# Reviewing a nanobody interface on a DOMON-like domain protein

The target is a DOMON-like domain-containing protein from Synechococcaceae; the sequence used may be only one domain of it. The binder is a nanobody of 121 residues. The structures and outcomes below were all computed, never measured: they are plausible predictions from a structural model, still untested.

Target sequence: MEPQLQPEAQSFTLVPFRSAPATPDHPTADPCLPGLSLTGFIQRLGPELRIHYCLRAPLAELLVPPPAQQPQRCDGLWMHTCLEAFLAVEGDDRYWEINLSPSGDWNVYRLEGYRLGLTPEASVRALPFLSQQSPQQLELAFHCHLPPPLAAAASVQVGISAVIEHRGGALSTWALDHPGPEADFHRREGFLLRI

Starting design: QVQLVESGGRLVQTGGSLRLSCAASGDIDDDYYMGWFRQAPGKEREFVAAINLKGGSTYYADSVAGRFTISRDNAKNTVALQMNSLKPEDTAIYYCAAFWHHSLNRAFAYWGQGTQVTVSS

Predicted starting complex, target first:
């Protein structure tokens, strides 16, 4: 067995997308929950990606899907609380989207270009995860064996984001950065990490 | 070029039921969802329900879960919203939408013109 250099984990902090400022005649729909924060760390170990999210909030004020008995690949997870990562290689128009519900339900998609050619990534058949929850905190982590084009790359660009569903059904959207005029996690300008 | 036409909105009493329908013209890629949003006077448009055109999975806002059911008629490219146990707070203009995967804020969507639902006490 040859020794492996273990890269340092990289910390991140997500920031919320903010709609245009409210006026007296048009109150903002952006939910406001003081003290809500979303942080974590990411690490690549050879062909394996690991991401850990820490959501600090009074969870009673959020809608957090309960653990599933048998977590499955699912579409539409982003319509509720969902932790996400986007992966790409510089110079390649393809990118991948990872979705993880607090329930453990998941998906990994391949896209052939910006919002084009969406298909499930067949090379990923499971997304192992761990979760821990207290009244004030949700921790969620997953491991993903990288699809072959990403596993072969010396450097992978990463976007990290989340959708948080609040009591009453409003969504807040969180990412490393919000480069456009709307919440759009698919913009490559937001893939700010390198692993 | 997708056009969406809603029908079925009307006045109903609290506790009543109503079925809305939305017909799509043109080709909708099965990467799209179809669904319903609503807007009460002075409020932002809010999500109600959606169905994934690829697999038929359904999604509901917490405020309507258990009372509303979205369904699809594959033969007619039509989605329906069955609304039961209606409450005055369900009063709104209901819009049909077709929207692409991961359309947060619904920026990448086609919209119908809306149908008024009014729930009286």
């Amino acid at each position: 067995m040859e020794p492996q250099l273990q890269p340092e984990a990289q910390s991140f902090t997500l920031v919320p997308f903010r709609s245009a400022p409210a006026t007296p005649d048009h109150p903002t729909a952006d939910p406001c929950l003081p003290g809500l924060s979303l942080t974590g760390f990411i690490q690549r170990l050879g062909p394996e990606l690991r991401i850990h999210y820490c959501l600090r909030a009074p969870l009673a004020e959020l809608l957090v899907p309960p653990p599933a008995q048998q977590p499955q690949r699912c579409d539409g997870l982003w319509m509720h609380t969902c932790l996400e990562a986007f992966l790409a290689v510089e110079g390649d128009d393809r990118y991948w989207e990872i979705n993880l519900s607090p329930s453990g339900d998941w998906n990994v998609y391949r896209l052939e270009g910006y919002r084009l050619g969406l298909t499930p990534e067949a090379s990923v058949r499971a997304l192992p995860f761990l979760s821990q929850q207290s009244p004030q905190q949700l921790e969620l982590a997953f491991h993903c064996h990288l699809p072959p084009p990403l596993a072969a790359a010396a450097s992978v660009q990463v976007g990290i984001s989340a959708v948080i569903e609040h009591r009453g059904g409003a969504l807040s959207t969180w990412a490393l950065d919000h480069p456009g005029p709307e919440a759009d996690f698919h913009r490559r300008e937001g893939f700010l990490l390198r692993i | 070029q997708v056009q969406l036409v809603e029908s079925g909105g009307r006045l109903v009493q609290t506790g009543g039921s109503l079925r809305l329908s939305c017909a799509a013209s043109g080709d909708i890629d099965d990467d799209y969802y179809m669904g319903w949003f609503r807007q009460a006077p002075g409020k932002e448009r809010e999500f109600v329900a959606a169905i994934n055109l690829k697999g038929g999975s359904t999604y509901y806002a917490d405020s309507v879960a258990g009372r509303f059911t979205i369904s699809r008629d594959n033969a007619k490219n039509t989605v329906a919203l069955q609304m039961n146990s209606l409450k005055p707070e369900d009063t709104a203009i209901y819009y049909c939408a077709a929207f692409w995967h991961h359309s947060l804020n619904r920026a990448f969507a086609y919209w119908g013109q809306g149908t008024q639902v009014t729930v009286s006490s």

Numbering runs sequentially along each chain. In the starting pose, CDR3 made the most varied contacts. Binder H101 hydrogen-bonded to target W78 and E97, while L104 sat against V163, T173 and F185. CDR1 and CDR2 covered the target's D75–M79 stretch, chiefly through Y33, N52 and Y59. Framework residues E44 and D62 touched A29 and L63 at the edge. Each variant below was built on the template, meaning the best design so far, and its substitutions were kept only if it became the new template.

## D31I and F99L

This variant combined D to I at position 31 in CDR1 with F to L at position 99 in CDR3. D31 had only grazed target L118, whereas F99 lay against W78 and M79.

Once D31I and F99L were made, the interaction with the target was predicted to be severely undermined, and the template stayed as it was. The model gave no dependable placement, so no new contacts can be read. Losing the aromatic ring beside W78 may have contributed, but the two changes were not separated.

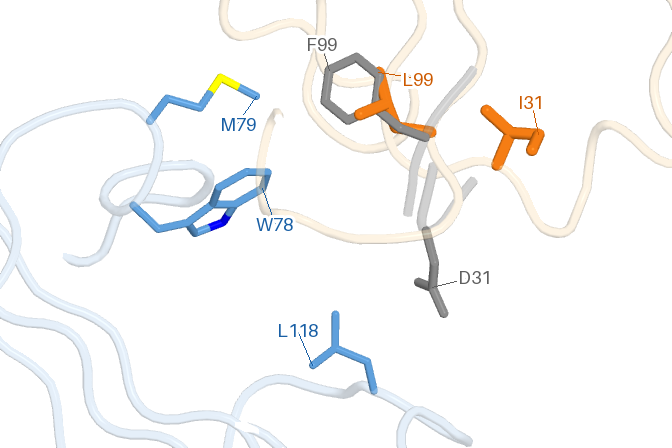
F99L and D31I laid onto the earlier pose, with the old side chains gray, the new ones orange and target residues W78, M79 and L118 blue. Dashes in these pictures mark polar contacts in a single prediction; some don't hold up in repeat predictions, and the text doesn't count them.

## Y33P, Y59M and L104I

The substitutions were Y to P at position 33, Y to M at position 59 and L to I at position 104. Both tyrosines hydrogen-bonded to the target backbone, Y33 at G76 and Y59 at D75, and both touched M79. L104 filled a nonpolar contact with V163, T173 and F185.

With this trio engineered in, the target was expected to find the binder a far looser partner; the template was retained. No reliable pose emerged. Neither proline nor methionine can replace a tyrosine's aromatic ring and hydroxyl, a likely part of the loss, though no single change can be blamed.

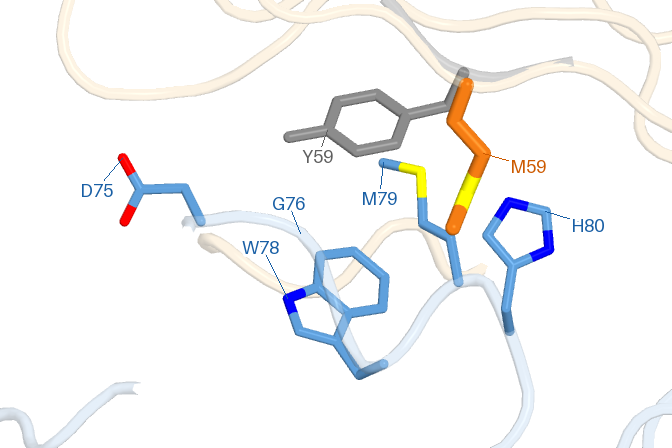
Y59M laid onto the earlier pose, near target residues D75, G76, W78, M79 and H80.

## N52W and H101T

Here N became W at position 52 in CDR2, and H became T at position 101 in CDR3. N52 hydrogen-bonded to target D75. H101 hydrogen-bonded to W78 and E97, touched Y109 and L118, and used its backbone to hydrogen-bond to R115.

Under N52W and H101T, binding to the target was predicted to be much worse, and neither was carried forward. The model could not settle the complex. Tryptophan lacks asparagine's amide and threonine lacks histidine's ring, so either swap could have cost polar contacts.

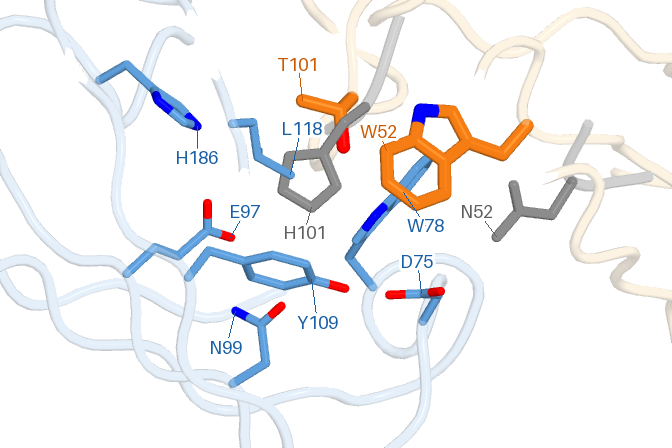
N52W and H101T, with target residues D75, W78, E97, N99, Y109, L118 and H186.

## Y59F

This variant changed only Y to F at position 59 in CDR2. The tyrosine hydrogen-bonded to the backbone of target D75 and rested on D75, G76 and M79.

Next to the template, the Y59F variant was predicted to bind the target better, and F59 was carried forward. It kept the same three neighbors but lost the hydrogen bond. The contacts alone do not explain the gain; one possibility is that burying the hydroxyl cost more than its bond returned.

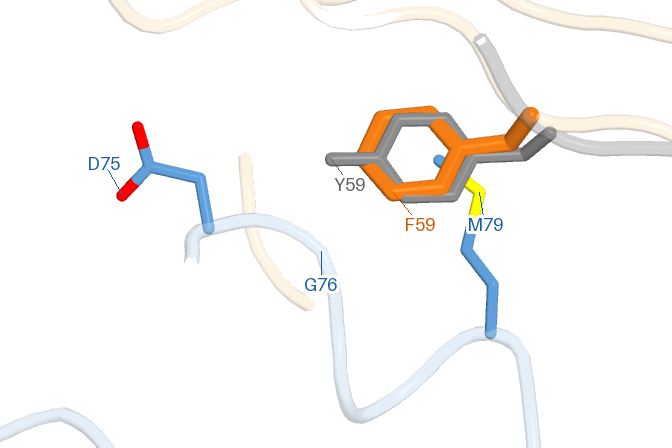
Y59F beside target residues D75, G76 and M79.

## H102S, S103D and L104V

Three adjacent CDR3 residues changed: H to S at position 102, S to D at position 103 and L to V at position 104. H102 hydrogen-bonded to target E84 and lay against W78, E84, F185 and H186. S103 made only slight contact with W78, and L104 touched V163, T173 and F185.

Once these substitutions were made, the interaction with the target was predicted to be strengthened, and all three entered the template. S102 made only light contacts, D103 still grazed W78, and V104 met V163, L171 and T173. Smaller side chains may have suited this stretch, but the three effects cannot be separated. Some contacts elsewhere were lost, including those of F47 and A50 with M79.

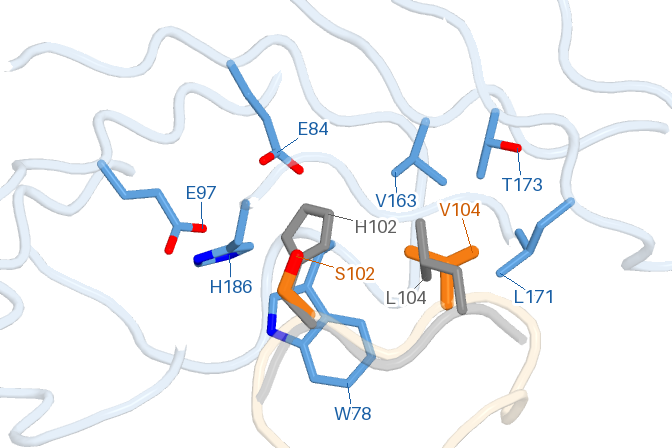
H102S and L104V, with target residues W78, E84, E97, V163, L171, T173 and H186.

## W100I and A107N

In CDR3, W became I at position 100 and A became N at position 107. W100 had lain against target L111, R115 and H186, while A107 touched E182.

With W100I and A107N in place, the target was expected to find the binder a tighter partner, so both were carried forward. I100 now only brushed W78 and R115, and N107 remained against E182. F47 and A50 regained M79, and D62 regained L63. Easing a bulky ring out of the loop may have helped, but the contacts do not settle it, nor show which substitution mattered.

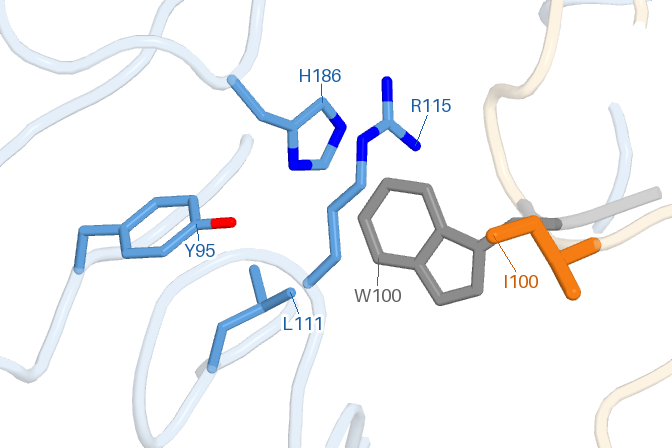
W100I near target residues Y95, L111, R115 and H186.

## F59Y and I100L

This variant returned position 59 from F to Y and changed I to L at position 100. F59 rested on target D75, G76 and M79; I100 had only slight contact with W78 and R115.

Under F59Y and I100L, binding to the target was predicted to be worse, and the template did not change. Y59 recovered its hydrogen bond to the D75 backbone, yet Y33 lost its contact with G76, and F47 and A50 lost M79. L100 still made only slight contact. The result agrees with the earlier preference for phenylalanine at 59, though I100L may have contributed.

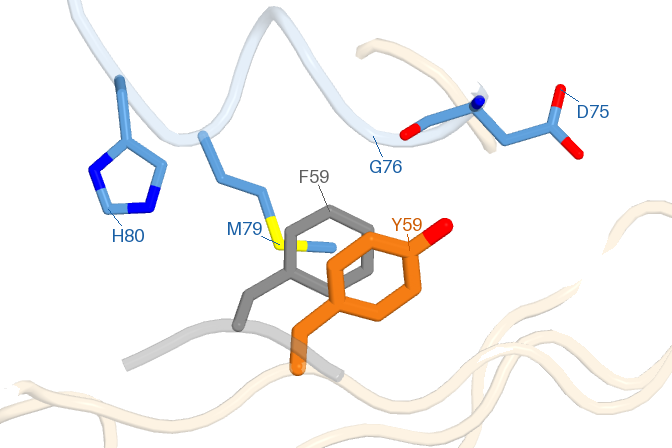
F59Y beside target residues D75, G76, M79 and H80.

## H101T, S102H and N105P

Three CDR3 substitutions came together: H to T at position 101, S to H at position 102 and N to P at position 105. H101 still hydrogen-bonded to target W78 and E97. S102 now hydrogen-bonded to H186 and, through its backbone, to R115. N105 lightly touched A183.

Next to the template, this variant was predicted to bind the target far worse, and it was set aside. No trustworthy pose was found. Threonine removes the H101 ring, proline restricts the loop backbone, and any of the three may have mattered.

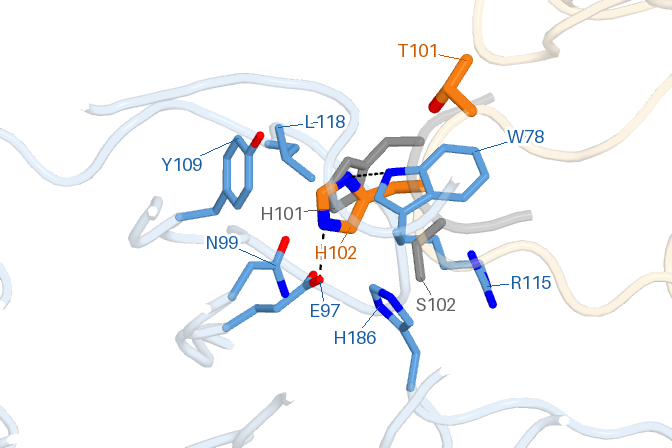
H101T and S102H, with target residues W78, E97, N99, Y109, R115, L118 and H186.

## Y33W, N105S and F108D

Y became W at position 33, N became S at position 105 and F became D at position 108. Y33 hydrogen-bonded to the backbone of target G76 and touched G76, W78 and M79. N105 grazed A183, and F108 lay against R115.

Once the three were made, the interaction with the target was predicted to be badly undermined; none was kept. W33 still covered D75, G76 and M79 but lacked the G76 hydrogen bond. S105 grazed E182 and A183. D108 sat near E182, where two negative charges would be expected to repel, although the variant does not isolate that effect.

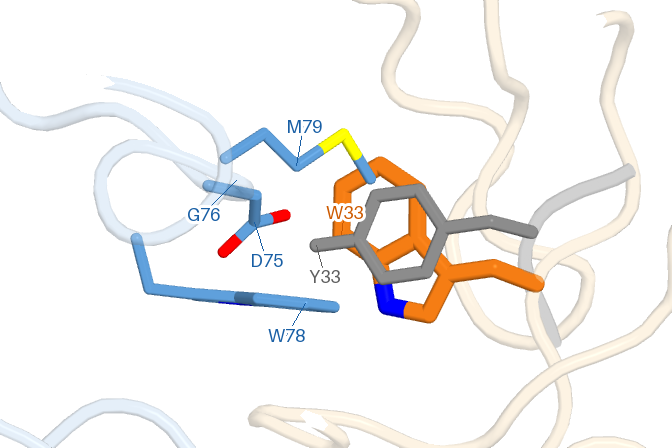
Y33W near target residues D75, G76, W78 and M79.

## F59I

This single substitution took F to I at position 59, where the phenylalanine spanned target D75, G76 and M79.

With F59I engineered in, the target was expected to find the binder a looser partner, and F59 stayed. I59 reached only D75, while Y33 lost contacts with G76 and M79. Isoleucine is nonpolar but has no flat aromatic ring, which probably explains the poorer cover.

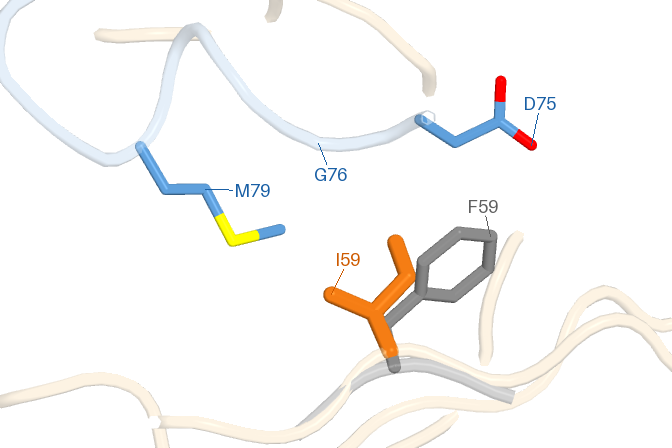
F59I, with the old binder laid onto the new pose, near target residues D75, G76 and M79.

## H101E

H became E at position 101, the residue hydrogen-bonded to target W78 and E97 and touching Y109 and L118.

Under H101E, binding to the target was predicted to be far worse, and H101 was retained. No firm pose was available. A negative side chain facing E97 would probably be repelled.

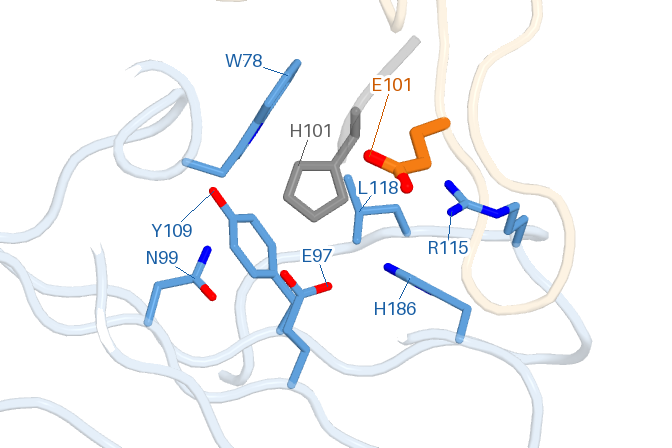
H101E laid onto the earlier pose, near target residues W78, E97, N99, Y109, R115, L118 and H186.

## H101R and F108E

Position 101 went from H to R, and position 108 from F to E. H101 held its bonds to target W78 and E97, and F108 rested on R115.

Next to the template, this pair was predicted to bind the target far worse, and it was not adopted. The model offered no secure placement. Opposite charge toward E97 evidently did not rescue the variant; arginine's greater size may be a problem, but F108E clouds the reading.

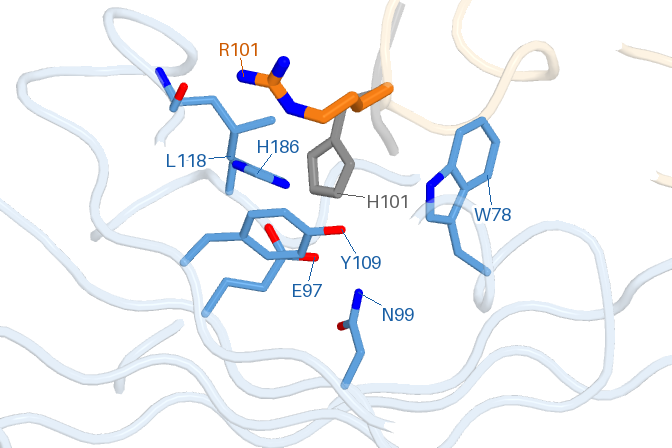
H101R laid onto the earlier pose, with target residues W78, E97, N99, Y109, L118 and H186.

## S102H and V104P

S became H at position 102 and V became P at position 104. S102 hydrogen-bonded to target H186, with a backbone hydrogen bond to R115; V104 touched V163 and T173.

Once S102H and V104P were made, the interaction with the target was predicted to be greatly weakened, leaving the template in place. H102 hydrogen-bonded to E84 and touched W78, F185 and H186, but P104 lost V163 and the whole pose shifted. Y33 lost its contacts with G76, W78 and M79. Local gains at 102 did not offset the shift, whose cause is not isolated.

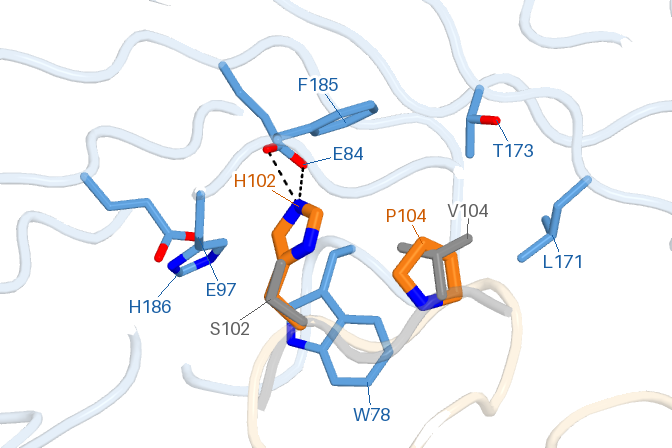
S102H and V104P, with target residues W78, E84, E97, L171, T173, F185 and H186.

## S102A

This variant changed only S to A at position 102, testing the residue that hydrogen-bonded to target H186 and, through its backbone, to R115.

With S102A engineered in, the target was expected to find the binder a much looser partner, and S102 was kept. A102 touched W78 instead, and both hydrogen bonds disappeared. Alanine lacks the serine hydroxyl, so loss of that polar group is the likeliest reason.

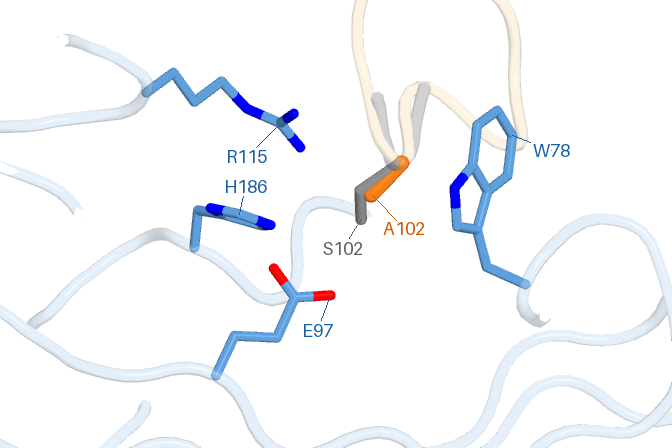
S102A near target residues W78, E97, R115 and H186.

## N107R

N became R at position 107, where the asparagine lay against target E182.

Under N107R, binding to the target was predicted to be essentially unaffected, and N107 remained in the template. R107 formed a salt bridge with E182, and N105 gained a hydrogen bond to the same residue. The opposite charges fit together, but perhaps the cost of burying them offset the gain.

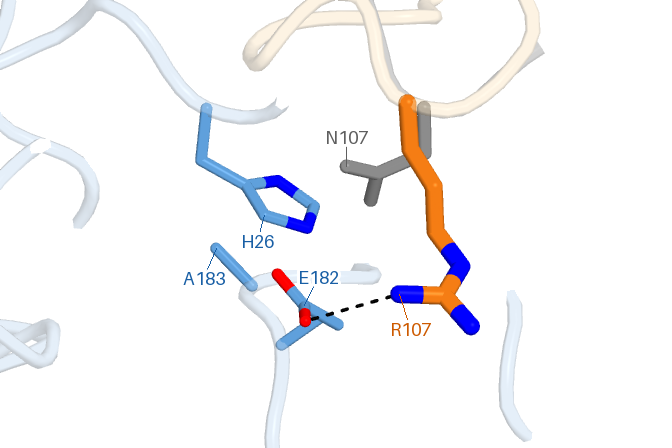
N107R near target residues H26, E182 and A183.

## S102L

S became L at position 102, again replacing the side chain hydrogen-bonded to target H186.

Next to the template, the S102L variant was predicted to bind the target far worse, and it was not carried forward. No clear pose resulted. Leucine is bulkier and cannot hydrogen-bond through its side chain, which probably suits this polar spot poorly.

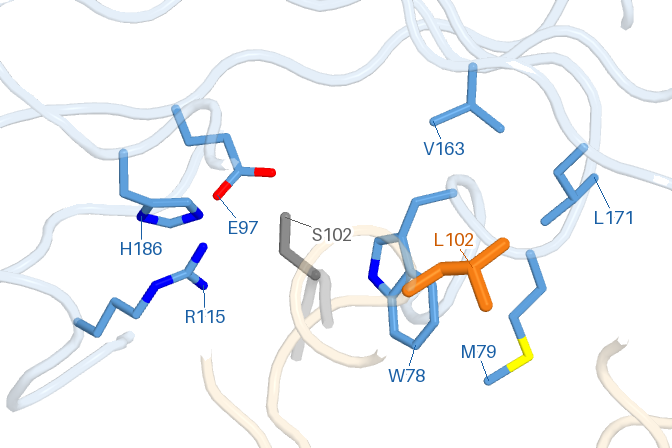
S102L, with target residues W78, M79, E97, R115, V163, L171 and H186.

## H101N

H became N at position 101, replacing the ring that met target W78, E97, Y109 and L118.

Once H101N was made, the interaction with the target was predicted to be severely undermined, so H101 stayed. The model found no convincing pose. Asparagine is polar but smaller and not aromatic, suggesting that polarity alone is insufficient here.

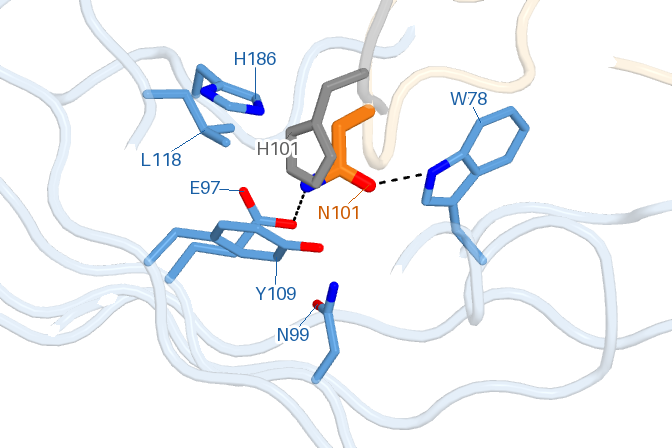
H101N near target residues W78, E97, N99, Y109, L118 and H186.

## The resulting design

The best design carried W100I, H102S, S103D, L104V and A107N in CDR3, plus Y59F in CDR2. It was predicted to bind far better than the starting design, with a confidently modelled interface.

Final design: QVQLVESGGRLVQTGGSLRLSCAASGDIDDDYYMGWFRQAPGKEREFVAAINLKGGSTFYADSVAGRFTISRDNAKNTVALQMNSLKPEDTAIYYCAAFIHSDVNRNFAYWGQGTQVTVSS

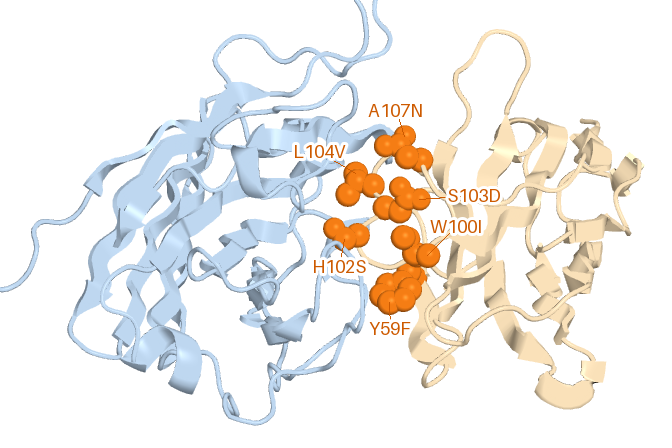
The whole final complex, with the target pale blue, the binder pale orange and the side chains changed from the start shown as orange spheres.

## What this target wants from a binder

The predictions favor histidine at binder position 101, facing target W78, E97, Y109 and L118. Glutamate and asparagine each failed alone; threonine and arginine failed only in combinations. Serine is favored at 102, where it meets H186 and R115: alanine and leucine were each much worse alone. Histidine at 102 also fared badly, but always with other changes.

At position 59, a flat, nonpolar phenylalanine is favored over D75, G76 and M79. Tyrosine was weaker in the starting design, and isoleucine was weaker too. Keeping Y33 against G76, W78 and M79 looks prudent, as do F99 near W78 and M79 and N52 near D75, though their replacements were tested only in groups. Valine at 104 suits the nonpolar contact with V163 and T173, but its benefit was never isolated. The same doubt applies to isoleucine at 100.

Near E182, position 107 tolerates either asparagine or arginine, so adding a salt bridge there is not a predicted route to improvement. Acidic residues at 108 are best avoided, with the caution that both came alongside other substitutions. Overall, the predictions favor preserving the polar center at 101 and 102 and the aromatic cover over D75–M79, and judging any new contact by whether the rest of the pose survives.